The target is an alpha/beta fold hydrolase from Pseudomonadota, and the sequence shown may be only one domain of it.

Target sequence: MSTFLYGAHVHANDIRQHYLRYGGHGPALILVPGITSPAITWGFVAERLGEKYDVYVLDVRGRGLSSSGPELAYDAETCAQDVNAFAAALNLGSYALLGHSMGARFALSAAALRP

Starting binder, a 68-residue minibinder: HNFFPAGVRPFRARVDEHGEITVTDIGGSPEEADPDPDIIIVVPRNIPLSEDEVRRIVRIVHEELRRQ

Computed backbone of the complex, before any changes:
């Protein structure tokens, strides 16, 4: 497994979701930035946390390189569903979830909505 | 679902003006968390993360985001 930051896409919750990954040796950790912060602005966070965790930084819909546009829904529940669908699409069986600012709202809702 | 699923423990973290980090286990809290939280970390039970480890993660996030 490479130990450098890279970007990738996955189709989940009917959109194309972009994320950055820094694949450390350890539990998976999904980072959900606030609504004004594309995933790339978290690169150094991912690098530092990557020493202990397999880090994924999500671009929330409408942000960075994830799907956007006026036809999409942007309510908190839909954004939370993105997070859960992301983890499922990558077959992440166990992971910690961290959200900042508006991303914290999405992370909370994602946790509450998990099947 | 009033509370979080049994397999997870959510934590709210706040950083004050002096850089001090307060971590609160909010798994027993009713309702949605504070409408404007700084950081939420949700940890599955099979990943044993102590409050000290949560505090360390929060500090890294806070420090790096401030540098931008």
């Amino acid at each position: 497994m490479s130990t450098f930051l890279y970007g990738a896409h996955v189709h989940a919750n009917d959109i194309r979701q972009h994320y950055l990954r820094y694949g450390g040796h350890g539990p998976a950790l999904i980072l959900v930035p606030g609504i004004t912060s594309p995933a790339i602005t978290w690169g150094f966070v991912a690098e530092r946390l990557g020493e202990k965790y397999d880090v994924y930084v999500l671009d929330v819909r409408g942000r960075g390189l994830s799907s956007s546009g006026p036809e999409l829904a942007y309510d908190a529940e839909t954004c939370a569903q993105d997070v859960n669908a992301f983890a499922a699409a990558l077959n992440l069986g166990s992971y910690a979830l961290l959200g900042h600012s508006m991303g914290a709202r999405f992370a909370l809702s994602a946790a509450a909505l998990r099947p | 679902h009033n509370f979080f699923p049994a397999g997870v423990r959510p934590f709210r973290a706040r950083v004050d003006e002096h850089g001090e980090i307060t971590v609160t286990d909010i798994g027993g809290s009713p309702e949605e968390a504070d409408p404007d939280p700084d950081i939420i970390i949700v940890v599955p039970r099979n990943i044993p993360l102590s409050e000290d480890e949560v505090r360390r993660i929060v500090r890294i996030v806070h420090e790096e985001l401030r540098r931008q």

The complexes are predicted structures, and each verdict below rests on those models and the scores of their interfaces, not on a measurement.

The first mutant carries G28D, S29D and I47V, all in binder loops. It outperforms the starting design in silico, and all three substitutions are carried forward. Residues 28 and 29 have no lasting contact with the target before or after. Ile47 lies against the target's Pro27 and Tyr95; Val47 keeps Tyr95 and meets Ser94 instead of Pro27. Nearby, the binder's Asn46 gains hydrogen bonds to Gly93 and Ser94. The smaller valine may suit this spot, but the three changes came together and cannot be ranked.

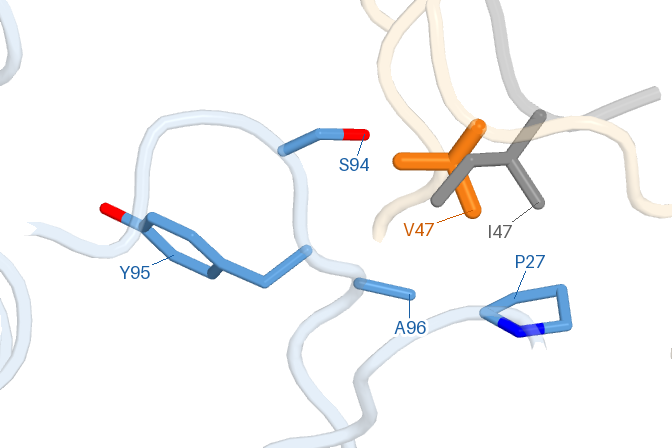
Close-up of I47V near the target's Pro27, Ser94, Tyr95 and Ala96, with the old side chain in gray, the new one in orange and the target's residues in blue. The close-ups each come from a single predicted structure, whose polar contacts are dashed; the discussion ignores those that don't recur across predictions.

The next mutant makes one substitution in a binder strand, I40V. Its predicted affinity is about level with that of the working design, which stays as it was. Both side chains rest on the target's Ala104, and the backbone hydrogen bond to Gly99 survives; Val40 also reaches Leu108. Both residues are branched and greasy, which probably explains the small effect.

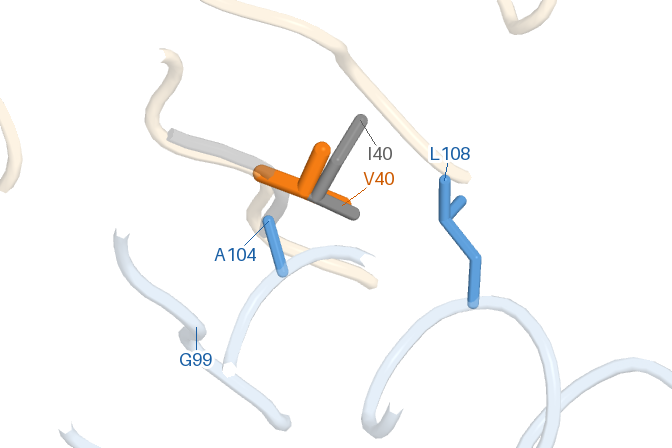
Close-up of I40V near the target's Gly99, Ala104 and Leu108.

F3L, F4L and P44E are combined next, and this mutant is inferior by the score, so none is kept. Phe3 has no steady partner on the target, and neither does Leu3. Phe4, in the same loop, covers the target's Leu108, Ala111 and Ala112, whereas Leu4 loses all three. In the strand, Pro44 gives up Tyr95 and Glu44 forms a salt bridge with Arg114. The new charge pair apparently does not make up for the losses, perhaps because leucine lacks the breadth of an aromatic ring.

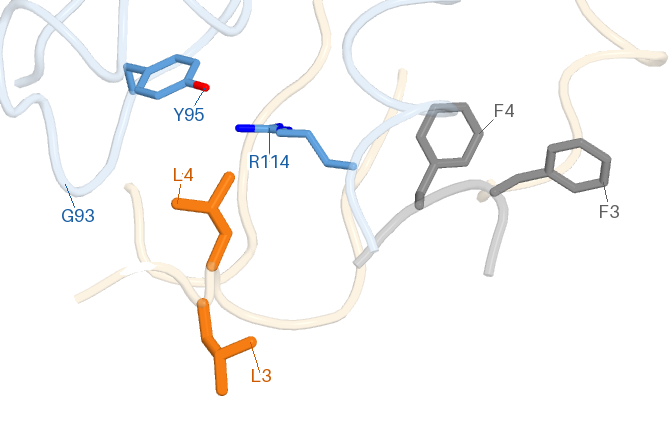
Close-up of F4L and F3L near the target's Gly93, Tyr95 and Arg114, with the old binder laid onto the new pose.

Another mutant joins P30A in a loop with I57L and L65V in the helix. It ranks worse than the working design and is set aside. Ile57 sits on the target's Leu49 and Tyr53; Leu57 keeps Tyr53 but trades Leu49 for Leu98. Leu65 touches Trp42, Val45 and His100, and the shorter Val65 retains only His100, a plausible part of the cost. Pro30 made only a marginal contact with Leu108, which Ala30 lacks. The strand pairing also slips: Ile39 and Ile41 now make the backbone bonds to Ser101 and Gly99 that Asp38 and Ile40 made before.

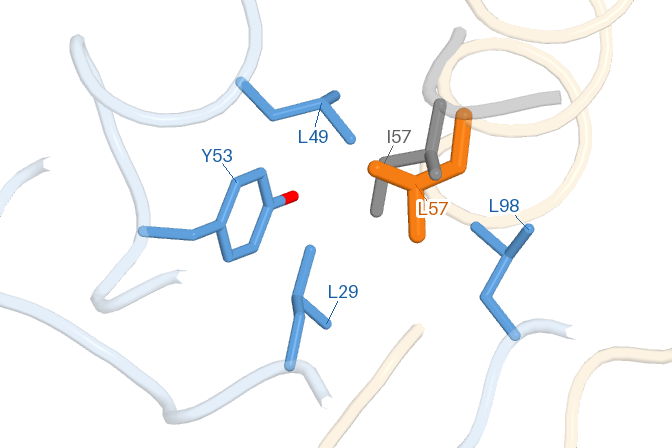
Close-up of I57L near the target's Leu29, Leu49, Tyr53 and Leu98.

H1F, at the binder's first residue, is paired with E63R in the helix. The modelled interaction is essentially unchanged, and the working design stands. Glu63 forms a salt bridge with the target's Arg48, while Arg63 places like charge beside it. That should be unfavorable, but the binder's Glu53 gains a salt bridge with Lys52, which may offset it. Residue 1 has no firm contact in either form.

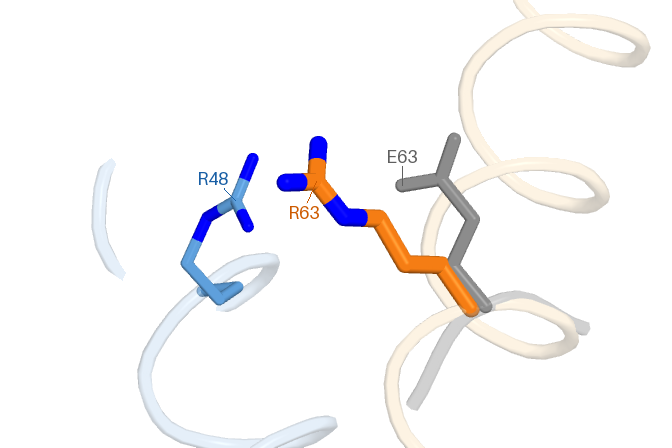
Close-up of E63R near the target's Arg48.

P30W and E31F then place two aromatic residues in a binder loop. The mutant scores on a par with the working design, and neither substitution is adopted. Trp30 settles on the target's Leu108, which Pro30 only grazed, while Phe31 finds no steady partner. Elsewhere Pro44 loses Tyr95, and both Val61 and Leu65 lose Val45, so the added aromatic surface may simply be balanced by these losses.

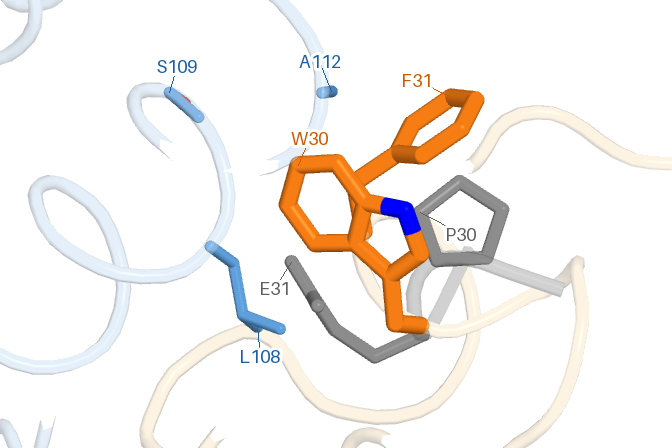
Close-up of P30W and E31F near the target's Leu108, Ser109 and Ala112.

I57T is tested alone in the helix, and predicted affinity falls sharply; Ile57 remains. The isoleucine presses on the target's Leu49 and Tyr53. Thr57 still touches Leu49 and even gains a hydrogen bond to Tyr53. The likely reason for the large drop is that threonine is smaller and more polar, and one hydrogen bond does not replace the greasy surface lost.

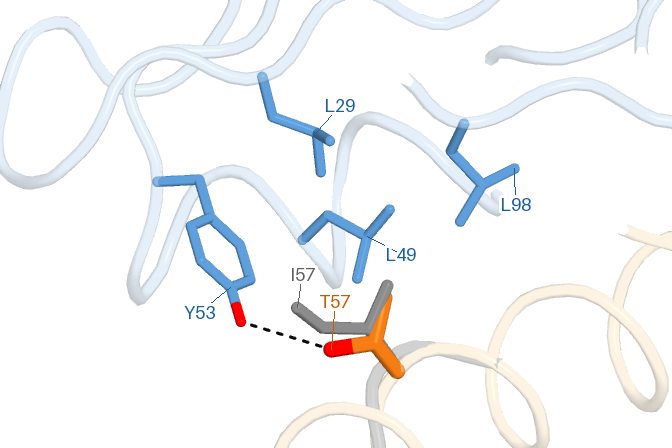
Close-up of I57T near the target's Leu29, Leu49, Tyr53 and Leu98.

E53D shortens an acidic side chain at another helix position. The mutant neither gains nor loses appreciably by the score, and Glu53 stays. Glu53 has only a fleeting contact with the target's Tyr53, whereas Asp53 lies against that tyrosine and hydrogen-bonds to it. The charge is the same in both, and the extra contact brings no visible benefit.

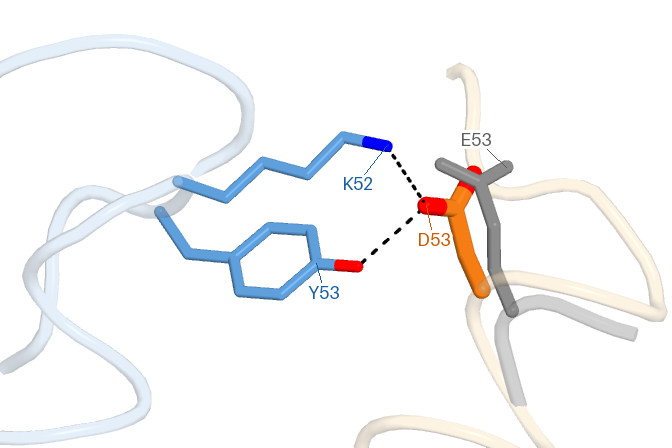
Close-up of E53D near the target's Lys52 and Tyr53.

D38E makes the opposite change, lengthening an acid in the loop before the strand. It ranks level with the working design, which is retained. The contact here is a backbone hydrogen bond to the target's Ser101, and it is present with either residue. That probably explains why the side chain's length matters little.

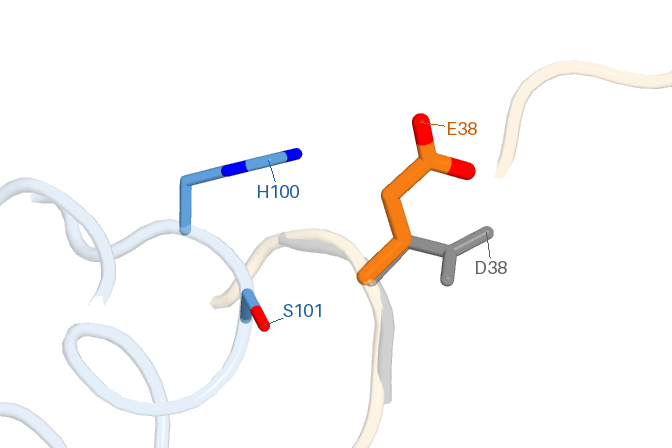
Close-up of D38E near the target's His100 and Ser101.

A13V, D28G and P35D are introduced together, the second undoing an earlier change. Predicted affinity holds steady, and the working design keeps Ala13, Asp28 and Pro35. None of these positions has a steady contact with the target in either form, which fits the flat result. Nothing here suggests that Asp28 was essential to the first mutant, though the two companion changes cloud the point.

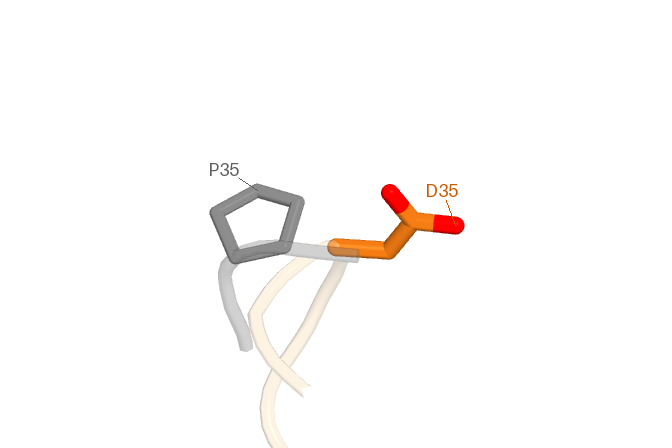
Close-up of P35D, with no target residue near enough to be drawn.

N46S in a loop and E64I in the helix form the next pair. The result is again about even, and both original residues stay. Glu64 touches the target's Phe44, Val45 and Arg48 and has a salt bridge with Arg48; Ile64 keeps the touching but not the charge pair. Ser46 keeps the backbone bond to Ser94 and adds another to that residue, but loses Asn46's side-chain bond to the backbone of Gly93. Greasy contact may be compensating for lost charge at position 64.

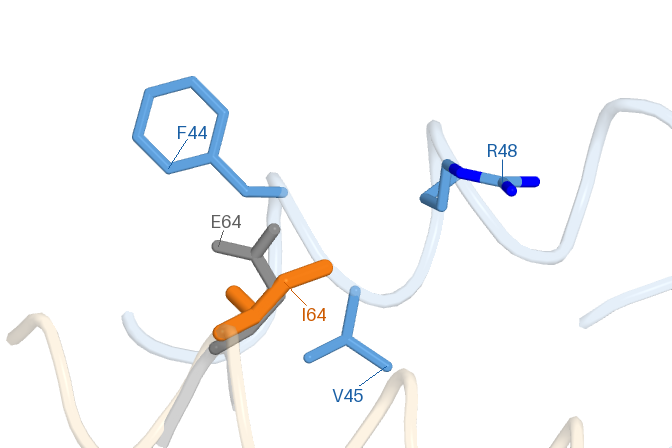
Close-up of E64I near the target's Phe44, Val45 and Arg48.

L49R, a single change in a loop, underperforms in silico, so Leu49 remains. The leucine lies on the target's Tyr53. Arg49 only brushes Pro27, Ala28, Tyr53 and Ala96, and the neighboring Pro48 and Val47 lose contacts too. A long, charged side chain is probably a poor substitute for a compact greasy one here.

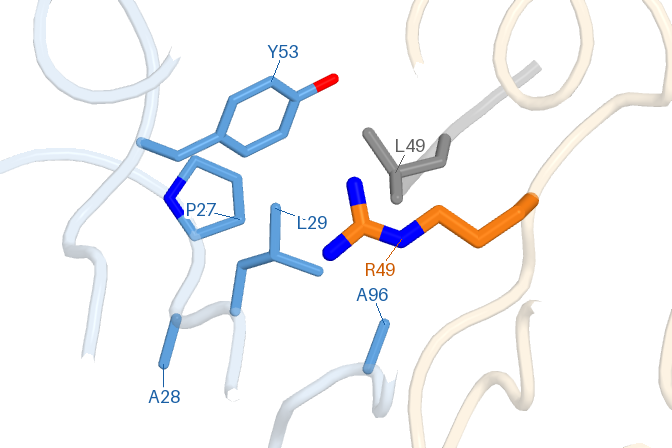
Close-up of L49R near the target's Pro27, Ala28, Leu29, Tyr53 and Ala96.

I39E puts a charge where the binder's loop meets its strand. This mutant is superior by the score, and Glu39 joins the working design. Ile39 rested on the target's Leu98; Glu39 instead makes the backbone bond to Ser101 that Asp38 had made. The whole pose shifts, Ile40 gives up its bond to Gly99, and Asp34 forms a salt bridge with Arg105. An acid may be better tolerated than isoleucine in the new arrangement, but the contacts do not show how much each difference contributes.

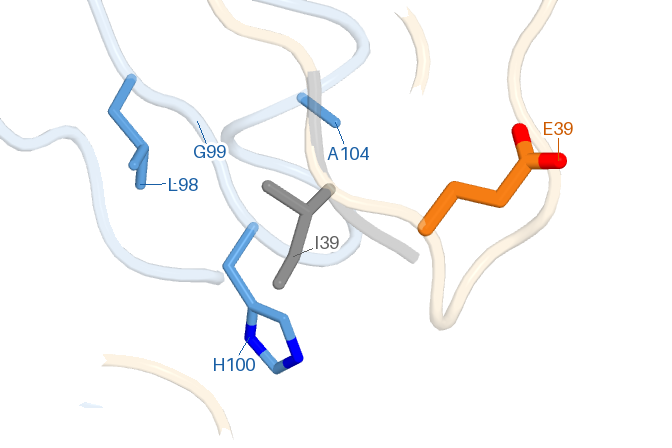
Close-up of I39E near the target's Leu98, Gly99, His100 and Ala104.

V47P returns to the loop position changed in the first mutant. The modelled interaction gets far weaker, and Val47 stays. Valine sits among the target's Pro27, Tyr95 and Ala96, while Pro47 merely skims Ser94. Both side chains are nonpolar, so greasiness alone is not enough; proline's rigid ring may prevent the loop from fitting as before.

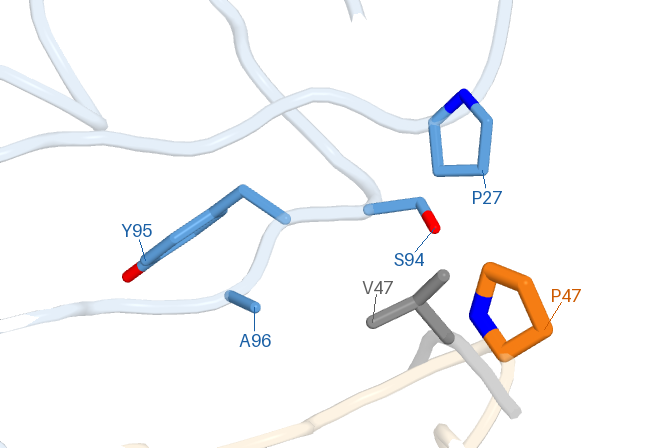
Close-up of V47P near the target's Pro27, Ser94, Tyr95 and Ala96.

F4W and A33P in loops are combined with R56D in the helix. The mutant ranks close to the working design, and nothing is carried forward. Trp4 covers the same Leu108, Ala111 and Ala112 as Phe4, consistent with one large aromatic ring replacing another. Pro33 gains Leu108, and Asp56 removes a like-charge encounter between Arg56 and the target's Lys52, yet no net gain appears.

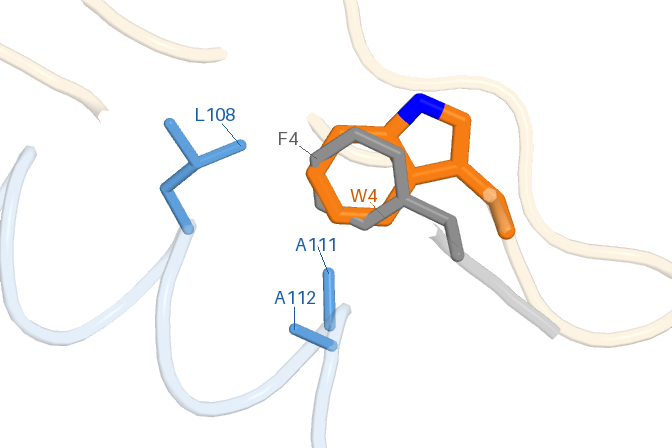
Close-up of F4W near the target's Leu108, Ala111 and Ala112.

P35D is tried again, now in the shifted pose and alongside P44S in the strand. Predicted affinity rises, and both substitutions enter the working design. Pro35 had been lying on the target's Ala104 and Arg105; Asp35 has no steady contact. Residue 44 grazes Tyr95 in either form. Asn2 gains a backbone hydrogen bond to Arg114 and Val8 reaches Ala111, while Asp34 loses its salt bridge with Arg105. These mixed changes do not clearly explain the improvement, nor do they separate the two substitutions.

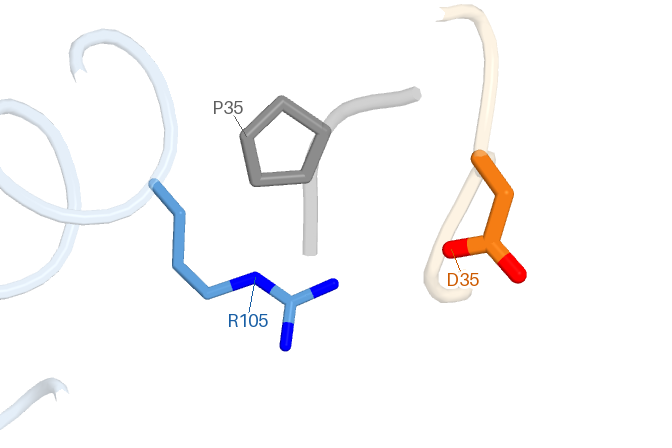
Close-up of P35D near the target's Arg105, with the old binder laid onto the new pose.

P10Q and I41K in the strands are joined by V61Y in the helix. This mutant ranks far worse, and all three are dropped. Lys41 keeps Ile41's backbone bond to Gly99 and its contacts with the target's Ala104 and Leu108. Gln10 sits more firmly on Leu108 than Pro10 did. Tyr61 keeps Trp42 and adds Val45 and a hydrogen bond to His100, but loses Leu98. One plausible cost is placing lysine's charge against greasy residues, though the trio leaves the blame unassigned.

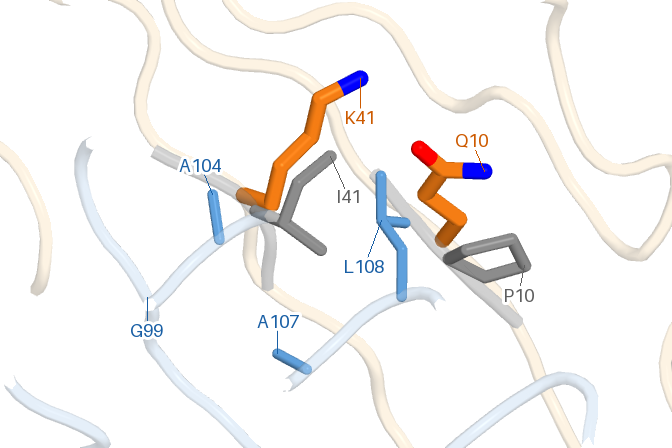
Close-up of I41K and P10Q near the target's Gly99, Ala104, Ala107 and Leu108.

The best design overall is therefore the one that gained P35D and P44S, which also carries G28D, S29D, I47V and I39E. It is predicted to be far better than the starting design.

Best design: HNFFPAGVRPFRARVDEHGEITVTDIGDDPEEADDDPDEIIVVSRNVPLSEDEVRRIVRIVHEELRRQ

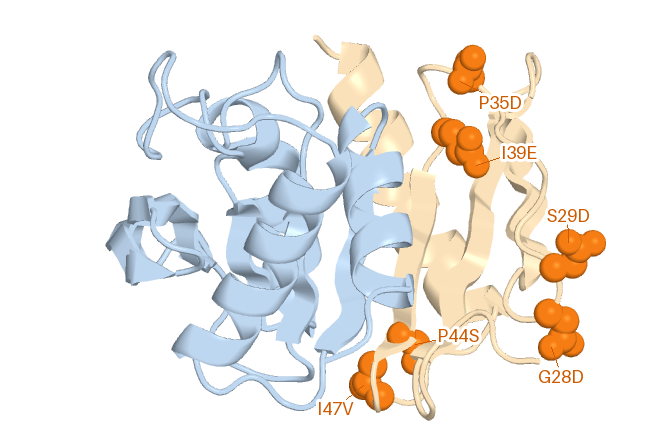
The whole complex, with the target in pale blue, the binder in pale orange and the side chains that differ from the start as orange spheres.

The predictions favor a binder that offers this target fitted, greasy side chains at a few key places. Position 57 gives the clearest lesson: isoleucine against the target's Leu49 and Tyr53 is favored, and threonine is strongly disfavored. Position 47 favors valine over proline beside Pro27 and Tyr95, and position 49 favors leucine over arginine beside Tyr53. At position 40, isoleucine and valine served equally well before the pose shifted.

Position 4 seems to want a large aromatic residue over Leu108, Ala111 and Ala112: tryptophan held level with phenylalanine, and leucine appeared in a weaker mutant, though both came with other changes. Strand position 41 and helix positions 61 and 65 also face largely greasy surface, where the starting Ile41, Val61 and Leu65 remain the safer choices on grouped evidence.

Charge is best judged by place. Glutamate is favored over isoleucine at position 39, near Ser101, while the salt bridges from Glu63 and Glu64 to Arg48 look less decisive, since mutants lacking them ranked about level. Aspartate at 35 and serine at 44 are favored as a pair in the shifted pose. What the predictions advise against is a polar, charged or rigid replacement where a greasy side chain already fits, even if it brings a new hydrogen bond.